User: The target is the CMP/dCMP-type deaminase domain of human C->U-editing enzyme APOBEC-2: GRNKTFLCYVVEAQGKGGQVQASRGYLEDEHAAAHAEEAFFNTILPAFDPALRYNVTWYVSSSPCAACADRIIKTLSKTKNLRLLILVGRLFMWEEPEIQAALKKL

The starting antibody Fv, numbered sequentially along its heavy chain (HC) and light chain (LC), is: VH: QVQLVQSGAEVKKPGASVKVSCKGSGYTLARSPTHWVRQAPGQRLEWIGEIMALFGLIYYNQKFKGRVTLTVDISASTAYMELSSLRSEDTAVYYCARLQQDELHVLFLDVWGQGTLVTVSS VL: DVVMTQSPLSLPVTPGEPASISCRSSQSVLNVLGKNQLNWYLQKPGQSPQLLIYGASNRFSGVPDRFSGSGSGTDFTLKISRVEAEDVGVYYCMQFSVTPTTFGQGTKVEIK

Co-folded model of the target and the binder:
Amino acid sequence: GRNKTFLCYVVEAQGKGGQVQASRGYLEDEHAAAHAEEAFFNTILPAFDPALRYNVTWYVSSSPCAACADRIIKTLSKTKNLRLLILVGRLFMWEEPEIQAALKKL
Amino acid sequence: QVQLVQSGAEVKKPGASVKVSCKGSGYTLARSPTHWVRQAPGQRLEWIGEIMALFGLIYYNQKFKGRVTLTVDISASTAYMELSSLRSEDTAVYYCARLQQDELHVLFLDVWGQGTLVTVSS
Amino acid sequence: DVVMTQSPLSLPVTPGEPASISCRSSQSVLNVLGKNQLNWYLQKPGQSPQLLIYGASNRFSGVPDRFSGSGSGTDFTLKISRVEAEDVGVYYCMQFSVTPTTFGQGTKVEIK
Repeated sequence: GRNKTFLCYVVEAQGKGGQVQASRGYLEDEHAAAHAEEAFFNTILPAFDPALRYNVTWYVSSSPCAACADRIIKTLSKTKNLRLLILVGRLFMWEEPEIQAALKKL
Repeated sequence: QVQLVQSGAEVKKPGASVKVSCKGSGYTLARSPTHWVRQAPGQRLEWIGEIMALFGLIYYNQKFKGRVTLTVDISASTAYMELSSLRSEDTAVYYCARLQQDELHVLFLDVWGQGTLVTVSS
Repeated sequence: DVVMTQSPLSLPVTPGEPASISCRSSQSVLNVLGKNQLNWYLQKPGQSPQLLIYGASNRFSGVPDRFSGSGSGTDFTLKISRVEAEDVGVYYCMQFSVTPTTFGQGTKVEIK
């Protein structure tokens, strides 16, 4: 299983007129519940205004698992006003083949 | 319990540098952002910057860009703020503080160090 | 930078009476979730700032219920329903929505 994941997010919202508003926050894996990535999509994303464009950066301590990577792809395909940049910490598992395959899908 | 303990007062001449330490106990310092804020005599609080060591994330108030360096020694549970090219207007009490977040993602500084007086005089 | 403006800057009060402090921001301090990133701090004489209210209206742990916060967007108010001697000090509002985070000028509350 993967180590407990910490996720720091930066959400930059750009509206009409080009104003940028940034929000920062963090998430960690819930015990038997959703991973930090899933929590972002369940908690933060629903508050997005469809009229705005969002640049989101994730800083994650572990690479997304295969299920999270699939959820990321599905969410991005359905959310046209969202760009997501994922930066993975050097402390975690670049070499694991399943995780590398999931990251390449992104 | 959760504590931030800062290094002692410093007296410096213009043009010198100062490095203030901030030792955290009762929590994992590297997993929470540490913020630095200063207060010149009779003035409002002024944010200097923040560092989250886990991700190597550092943000500086642009007013201090080029003169301030934030670091963390994870093994010592200590954050540092170094300010170079000191001027008399840098005379202030310097605070470190821990960032926390509630379940609704509201950010706040809940624990503050005791403050470090830095005096810059000729 | 977001400018935070407090009024009054000096507030002499009689013990037992209410006090009210205004804080206005030069732009909205709502985050992307629609939450107010507005906090209130008290700095007692000779001490570090201490958190009173976060998110405009939430009392921090251990803060007496005579302190309350209200407002949204750009206009915020801190109220003390009955001022006590221990409440003297400088009160600051702080926005955490836009980098750099910024503070108001402070409101000095003192017993008259």

Expert: None of these binders has been made or tested, so all structures and binding effects are predictions.

User: Is the candidate with LC Val32Ile and LC Val98Ala a weaker or stronger partner for the target?

Expert: Stronger, the prediction suggests, and both changes are kept. In CDR-L1, LC Ile32 retains valine's contacts with target Val11, Ser23, Phe48 and Tyr54, and may fill this largely hydrophobic patch better. LC residue 98, in CDR-L3, makes no consistent contact before or after, but neither change can be credited alone.

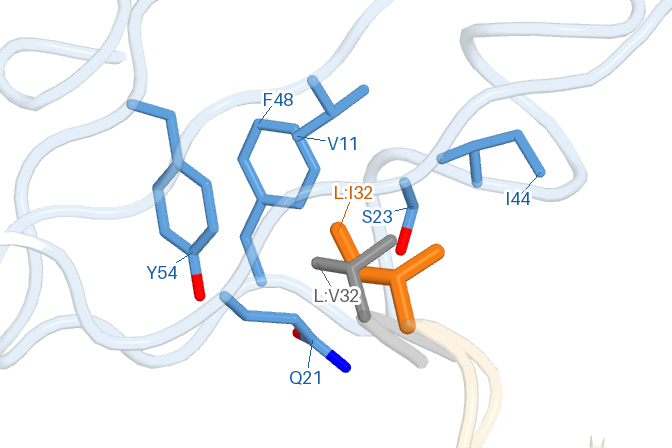
LC Val32Ile, with the old side chain gray, the new one orange, and target residues including Val11, Ser23 and Phe48 blue. Here and below, any dashes link polar atoms that lie close in one sampled model; the discussion ignores those that don't recur across predictions.

User: Rate HC Leu107Phe as positive, negative, or null for affinity.

Expert: Negative, as predicted here, so leucine stays. The ring extends this CDR-H3 position's reach from target Tyr26 to Arg24 and Gly25 as well. However, HC Leu99 leaves target Tyr26 and HC Arg31 leaves target Phe6, so accommodating it may carry a cost.

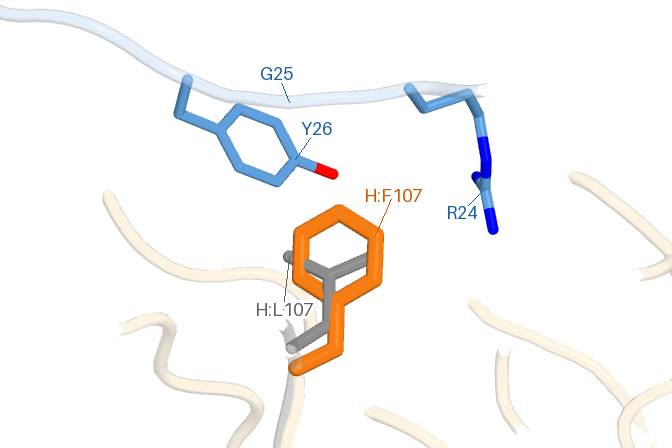
HC Leu107Phe beside target Arg24, Gly25 and Tyr26.

User: Evaluate LC Pro100Thr: better binder, worse binder, or equivalent?

Expert: A better predicted binder, and it becomes the best design so far. Neither residue at this CDR-L3 position steadily touches the target, so the effect is probably indirect, perhaps through a freer backbone. Elsewhere, LC Ile32 picks up target Tyr9 and Ile44, while some other contacts lapse.

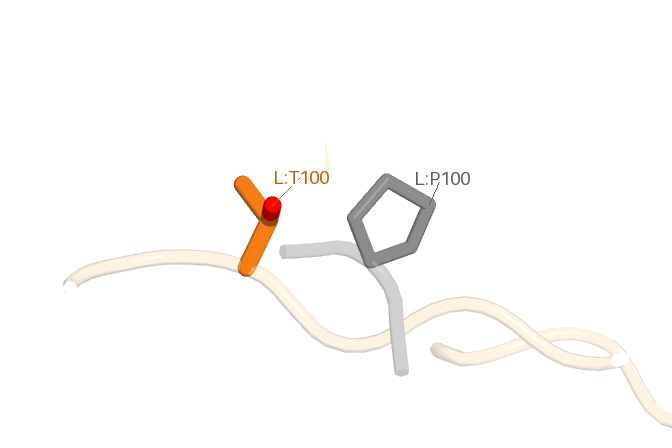
LC Pro100Thr, with no target residue near enough to show.

User: Label HC Glu50Gln with LC Ala98Leu as gain, loss, or neutral for binding.

Expert: A large predicted loss, and neither is kept. HC Glu50, in CDR-H2, forms a salt bridge with target Arg24, which neutral glutamine reduces to a hydrogen bond. LC Ala98 by now rests against target Ala22 and Ser23, whereas leucine meets Val10, Ala22 and Arg24. Lost charge pairing, added bulk or both could be responsible.

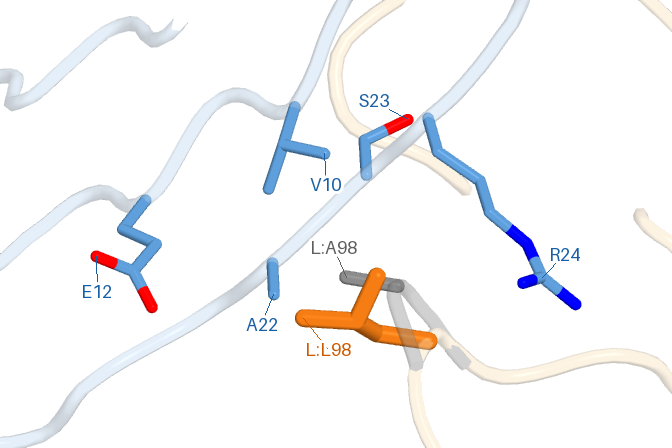
LC Ala98Leu near target Val10, Ala22, Ser23 and Arg24.

User: Judge HC His105Val: does binding drop?

Expert: Yes, it is predicted to drop, so histidine stays. In CDR-H3, HC His105 hydrogen-bonds to target Tyr9 and lies against both Tyr9 and Leu27. Valine is shorter, cannot form that bond and only grazes the surface, which probably explains the decline.

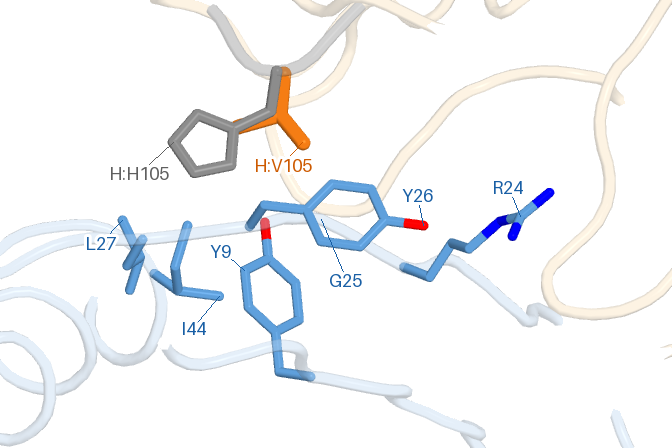
HC His105Val near target Tyr9, Leu27 and Ile44.

User: Do HC Gly56Lys and LC Ile32Asn make a weaker or stronger partner?

Expert: Weaker, by the prediction, and both are set aside. Where glycine hardly reaches the target, HC Lys56 in CDR-H2 forms a salt bridge with target Glu96. LC Asn32 hydrogen-bonds to target Ser23 but gives up isoleucine's packing against Tyr9, Ile44 and Phe48. Putting a polar group in that hydrophobic patch plausibly outweighs the new bridge.

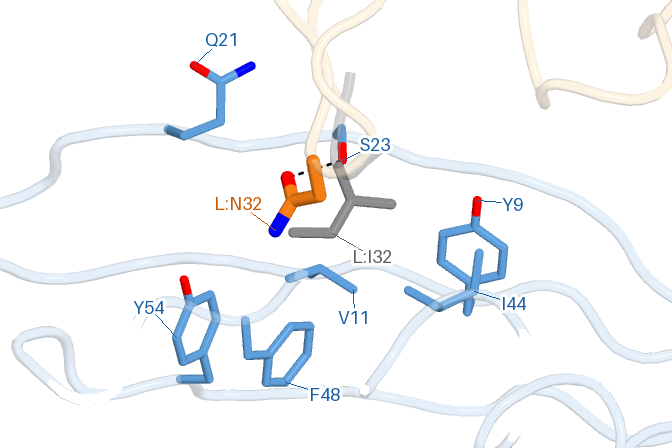
LC Ile32Asn among target Tyr9, Val11, Ser23, Ile44 and Phe48.

User: Rate HC Tyr59Phe with LC Asn31Thr: positive, negative, or null?

Expert: Null is the expectation, so neither is adopted. HC Tyr59, in CDR-H2, only brushes the target, while phenylalanine meets target Trp94. LC residue 31, in CDR-L1, bonds to target Gln21 through its backbone in both versions, which may be why its side chain can vary.

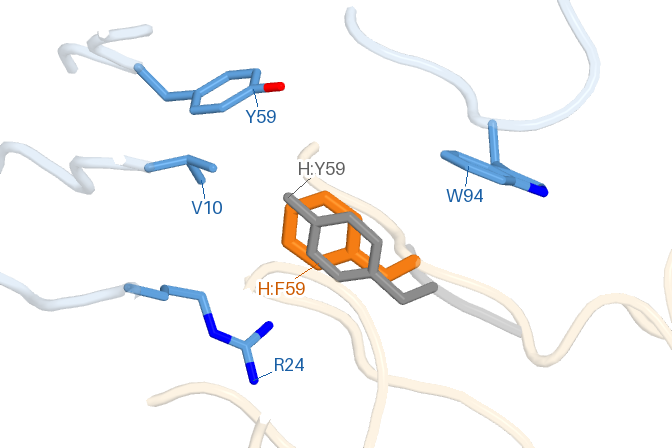
HC Tyr59Phe with target Val10, Arg24, Tyr59 and Trp94.

User: Evaluate HC Met52Ile with HC Leu107Phe: better, worse, or equivalent?

Expert: Better in predicted binding, and both enter the best design so far. In CDR-H2, HC Met52 leans on target Tyr26, which isoleucine only skims, while HC Phe107 again spreads over target Arg24, Gly25 and Tyr26. The shorter isoleucine may help the ring settle. LC Thr100 is also new since phenylalanine's earlier appearance, so the cause remains uncertain.

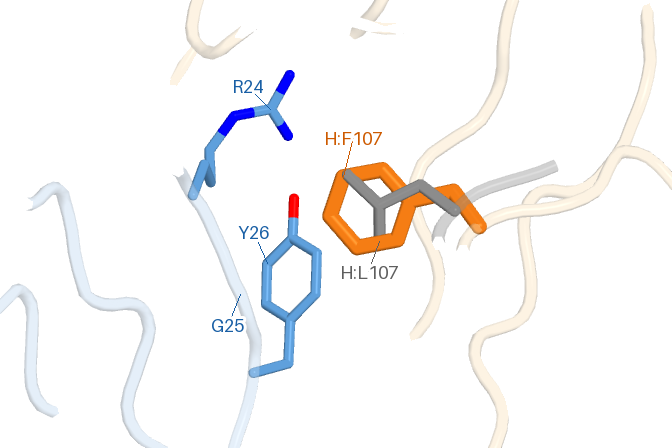
HC Leu107Phe alongside target Arg24, Gly25 and Tyr26.

User: Label LC Ile32Leu as gain, loss, or neutral.

Expert: A computed loss, so isoleucine remains. Leucine holds on to target Val11 and Ser23 but misses Tyr9, Ile44 and Phe48. The side chains are equal in size and both hydrophobic, so the position of the branch seems to matter.

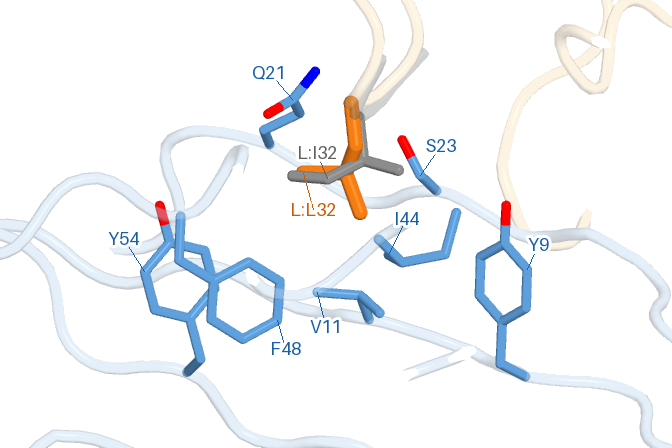
LC Ile32Leu among target Tyr9, Val11, Ser23, Ile44 and Phe48.

User: Judge HC Glu50Asp with HC Leu57Val: does binding drop?

Expert: No, predicted binding holds steady, and the best design so far stands. Aspartate preserves the salt bridge with target Arg24, and valine, also in CDR-H2, preserves leucine's contact with target Tyr59. Shorter side chains of the same chemistry appear sufficient.

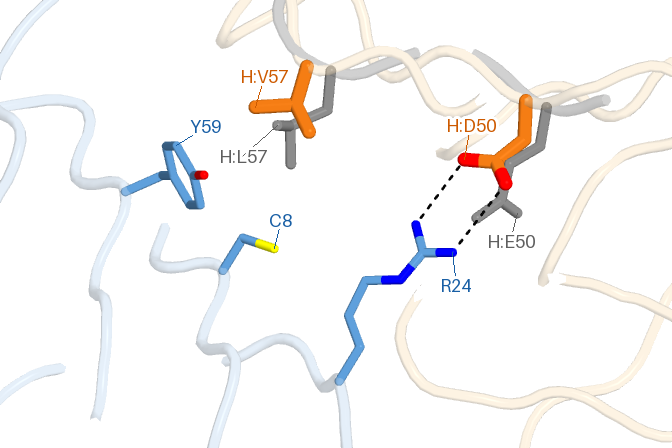
HC Leu57Val and HC Glu50Asp with target Cys8, Arg24 and Tyr59.

User: Is the candidate with HC Arg31Tyr and HC Phe55Tyr weaker or stronger?

Expert: Neither, as modelled, so it is not carried forward. HC residue 31, in CDR-H1, touches target Phe6 either way. In CDR-H2, HC Tyr55 keeps phenylalanine's seat against target Phe6, Leu7, Cys8, Tyr26 and Tyr59, losing Val60 but hydrogen-bonding to the Leu7 backbone. The shared ring probably does most of the work.

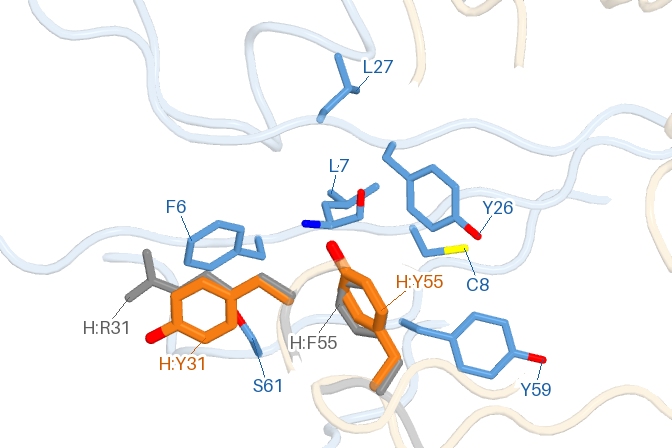
HC Phe55Tyr and HC Arg31Tyr near target Phe6, Leu7, Cys8 and Tyr59.

User: Rate HC Ile52Asn with HC Phe107Leu as positive, negative, or null.

Expert: Most likely null for predicted affinity, and neither is kept. HC Asn52, like isoleucine, scarcely meets the target. HC Leu107 retains target Tyr26 but loses Arg24 and Gly25, suggesting that the ring's wider reach is dispensable here.

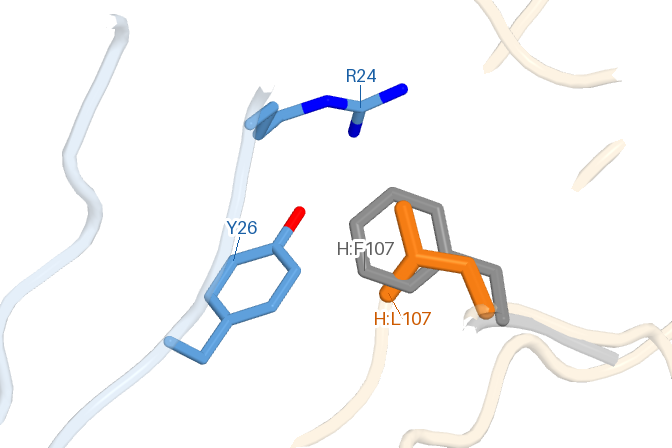
HC Phe107Leu near target Arg24 and Tyr26, with the old binder overlaid on the new pose.

User: Evaluate HC Glu50Gln with LC Ala98Glu: better, worse, or equivalent?

Expert: A far worse predicted binder, so both are rejected. Beforehand, target Arg24 pairs with HC Glu50 and hydrogen-bonds to the LC Ala98 backbone. The candidate has no reliable modelled arrangement, so there are no new contacts to explain the result. HC Glu50Gln is common to this and the earlier large loss, which implicates it without isolating it.

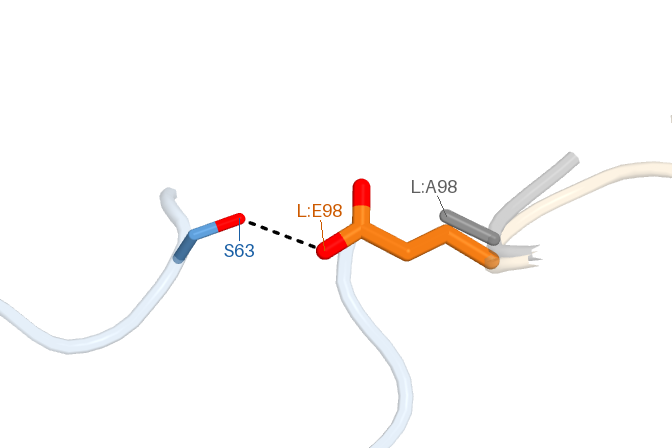
LC Ala98Glu with target Ser63, the old binder superimposed on the new pose.

User: Label HC Phe55Trp as gain, loss, or neutral.

Expert: Neutral in the prediction, so phenylalanine stays. Tryptophan covers much the same surface, trades target Val60 for Phe92 and hydrogen-bonds to the backbone of target Tyr59. The site seems to admit a larger ring without rewarding it.

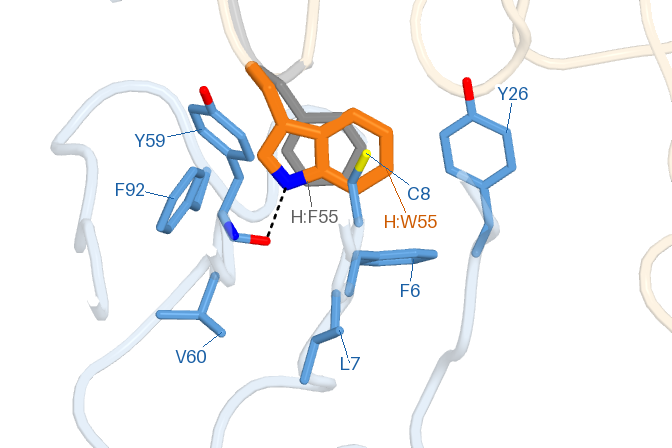
HC Phe55Trp near target Phe6, Tyr59 and Phe92, with the old binder overlaid on the new pose.

User: Judge HC Arg31Lys with HC Phe107Leu: does binding drop?

Expert: No, it is expected to hold steady, leaving the best design so far unchanged. Lysine keeps arginine's contact with target Phe6, though it approaches the similarly charged target Lys4. Leucine again gives up target Arg24 and Gly25, while HC Leu99 returns to target Tyr26, possibly compensating.

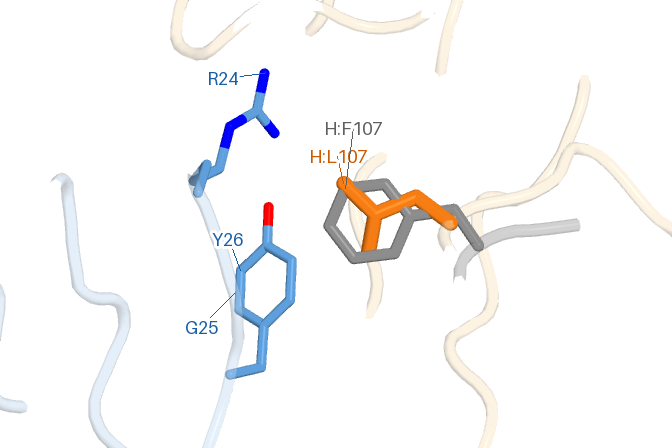
HC Phe107Leu beside target Arg24, Gly25 and Tyr26.

User: Do HC Phe107Leu and LC Thr100Ser make a weaker or stronger partner?

Expert: Weaker, as computed, and neither is adopted. Leucine's contact narrows to target Tyr26, and LC Ser100, like threonine, has no lasting contact. Elsewhere, LC Ile32 loses target Val11. Since HC Phe107Leu is tolerated in other pairings, an indirect effect of serine is plausible, though unproven.

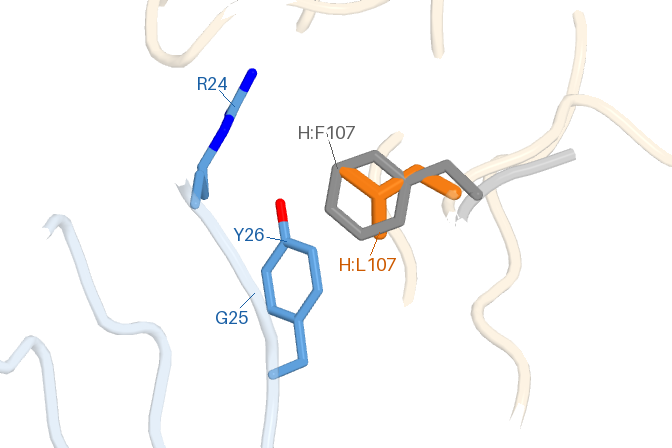
HC Phe107Leu with target Arg24, Gly25 and Tyr26.

User: Which design ranks best overall?

Expert: The one with HC Met52Ile, HC Leu107Phe, LC Val32Ile, LC Val98Ala and LC Pro100Thr. Its predicted binding is far better than the starting design's, and its interface is modelled with confidence.

Its sequence is: VH: QVQLVQSGAEVKKPGASVKVSCKGSGYTLARSPTHWVRQAPGQRLEWIGEIIALFGLIYYNQKFKGRVTLTVDISASTAYMELSSLRSEDTAVYYCARLQQDELHVFFLDVWGQGTLVTVSS VL: DVVMTQSPLSLPVTPGEPASISCRSSQSVLNILGKNQLNWYLQKPGQSPQLLIYGASNRFSGVPDRFSGSGSGTDFTLKISRVEAEDVGVYYCMQFSATTTTFGQGTKVEIK

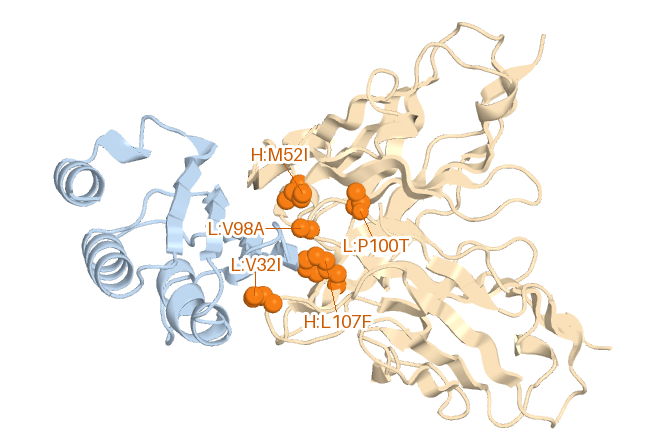
The whole final complex, with the target pale blue, the binder pale orange and side chains that differ from the start as orange spheres.

User: What does this target want from a binder?

Expert: The predictions favor hydrophobic packing across the target's strands, anchored by specific polar contacts. Isoleucine at LC 32 best suits the patch around target Tyr9, Val11, Ile44 and Phe48. Histidine at HC 105 supplies a hydrogen bond to target Tyr9, and glutamate or aspartate at HC 50 pairs with target Arg24. At HC 55, phenylalanine, tyrosine and tryptophan appear to serve similarly against target Phe6, Cys8 and Tyr59.

The favored design also has a small alanine at LC 98 and threonine at LC 100, the latter apparently acting indirectly. Phenylalanine at HC 107 depends on context: it comes out ahead when introduced with HC Ile52, though leucine can match it in some combinations.

The predictions argue against leucine or asparagine at LC 32, valine at HC 105, and removing the charge at HC 50 while placing a bulky or acidic residue at LC 98. An extra contact alone is no reason to expect tighter binding.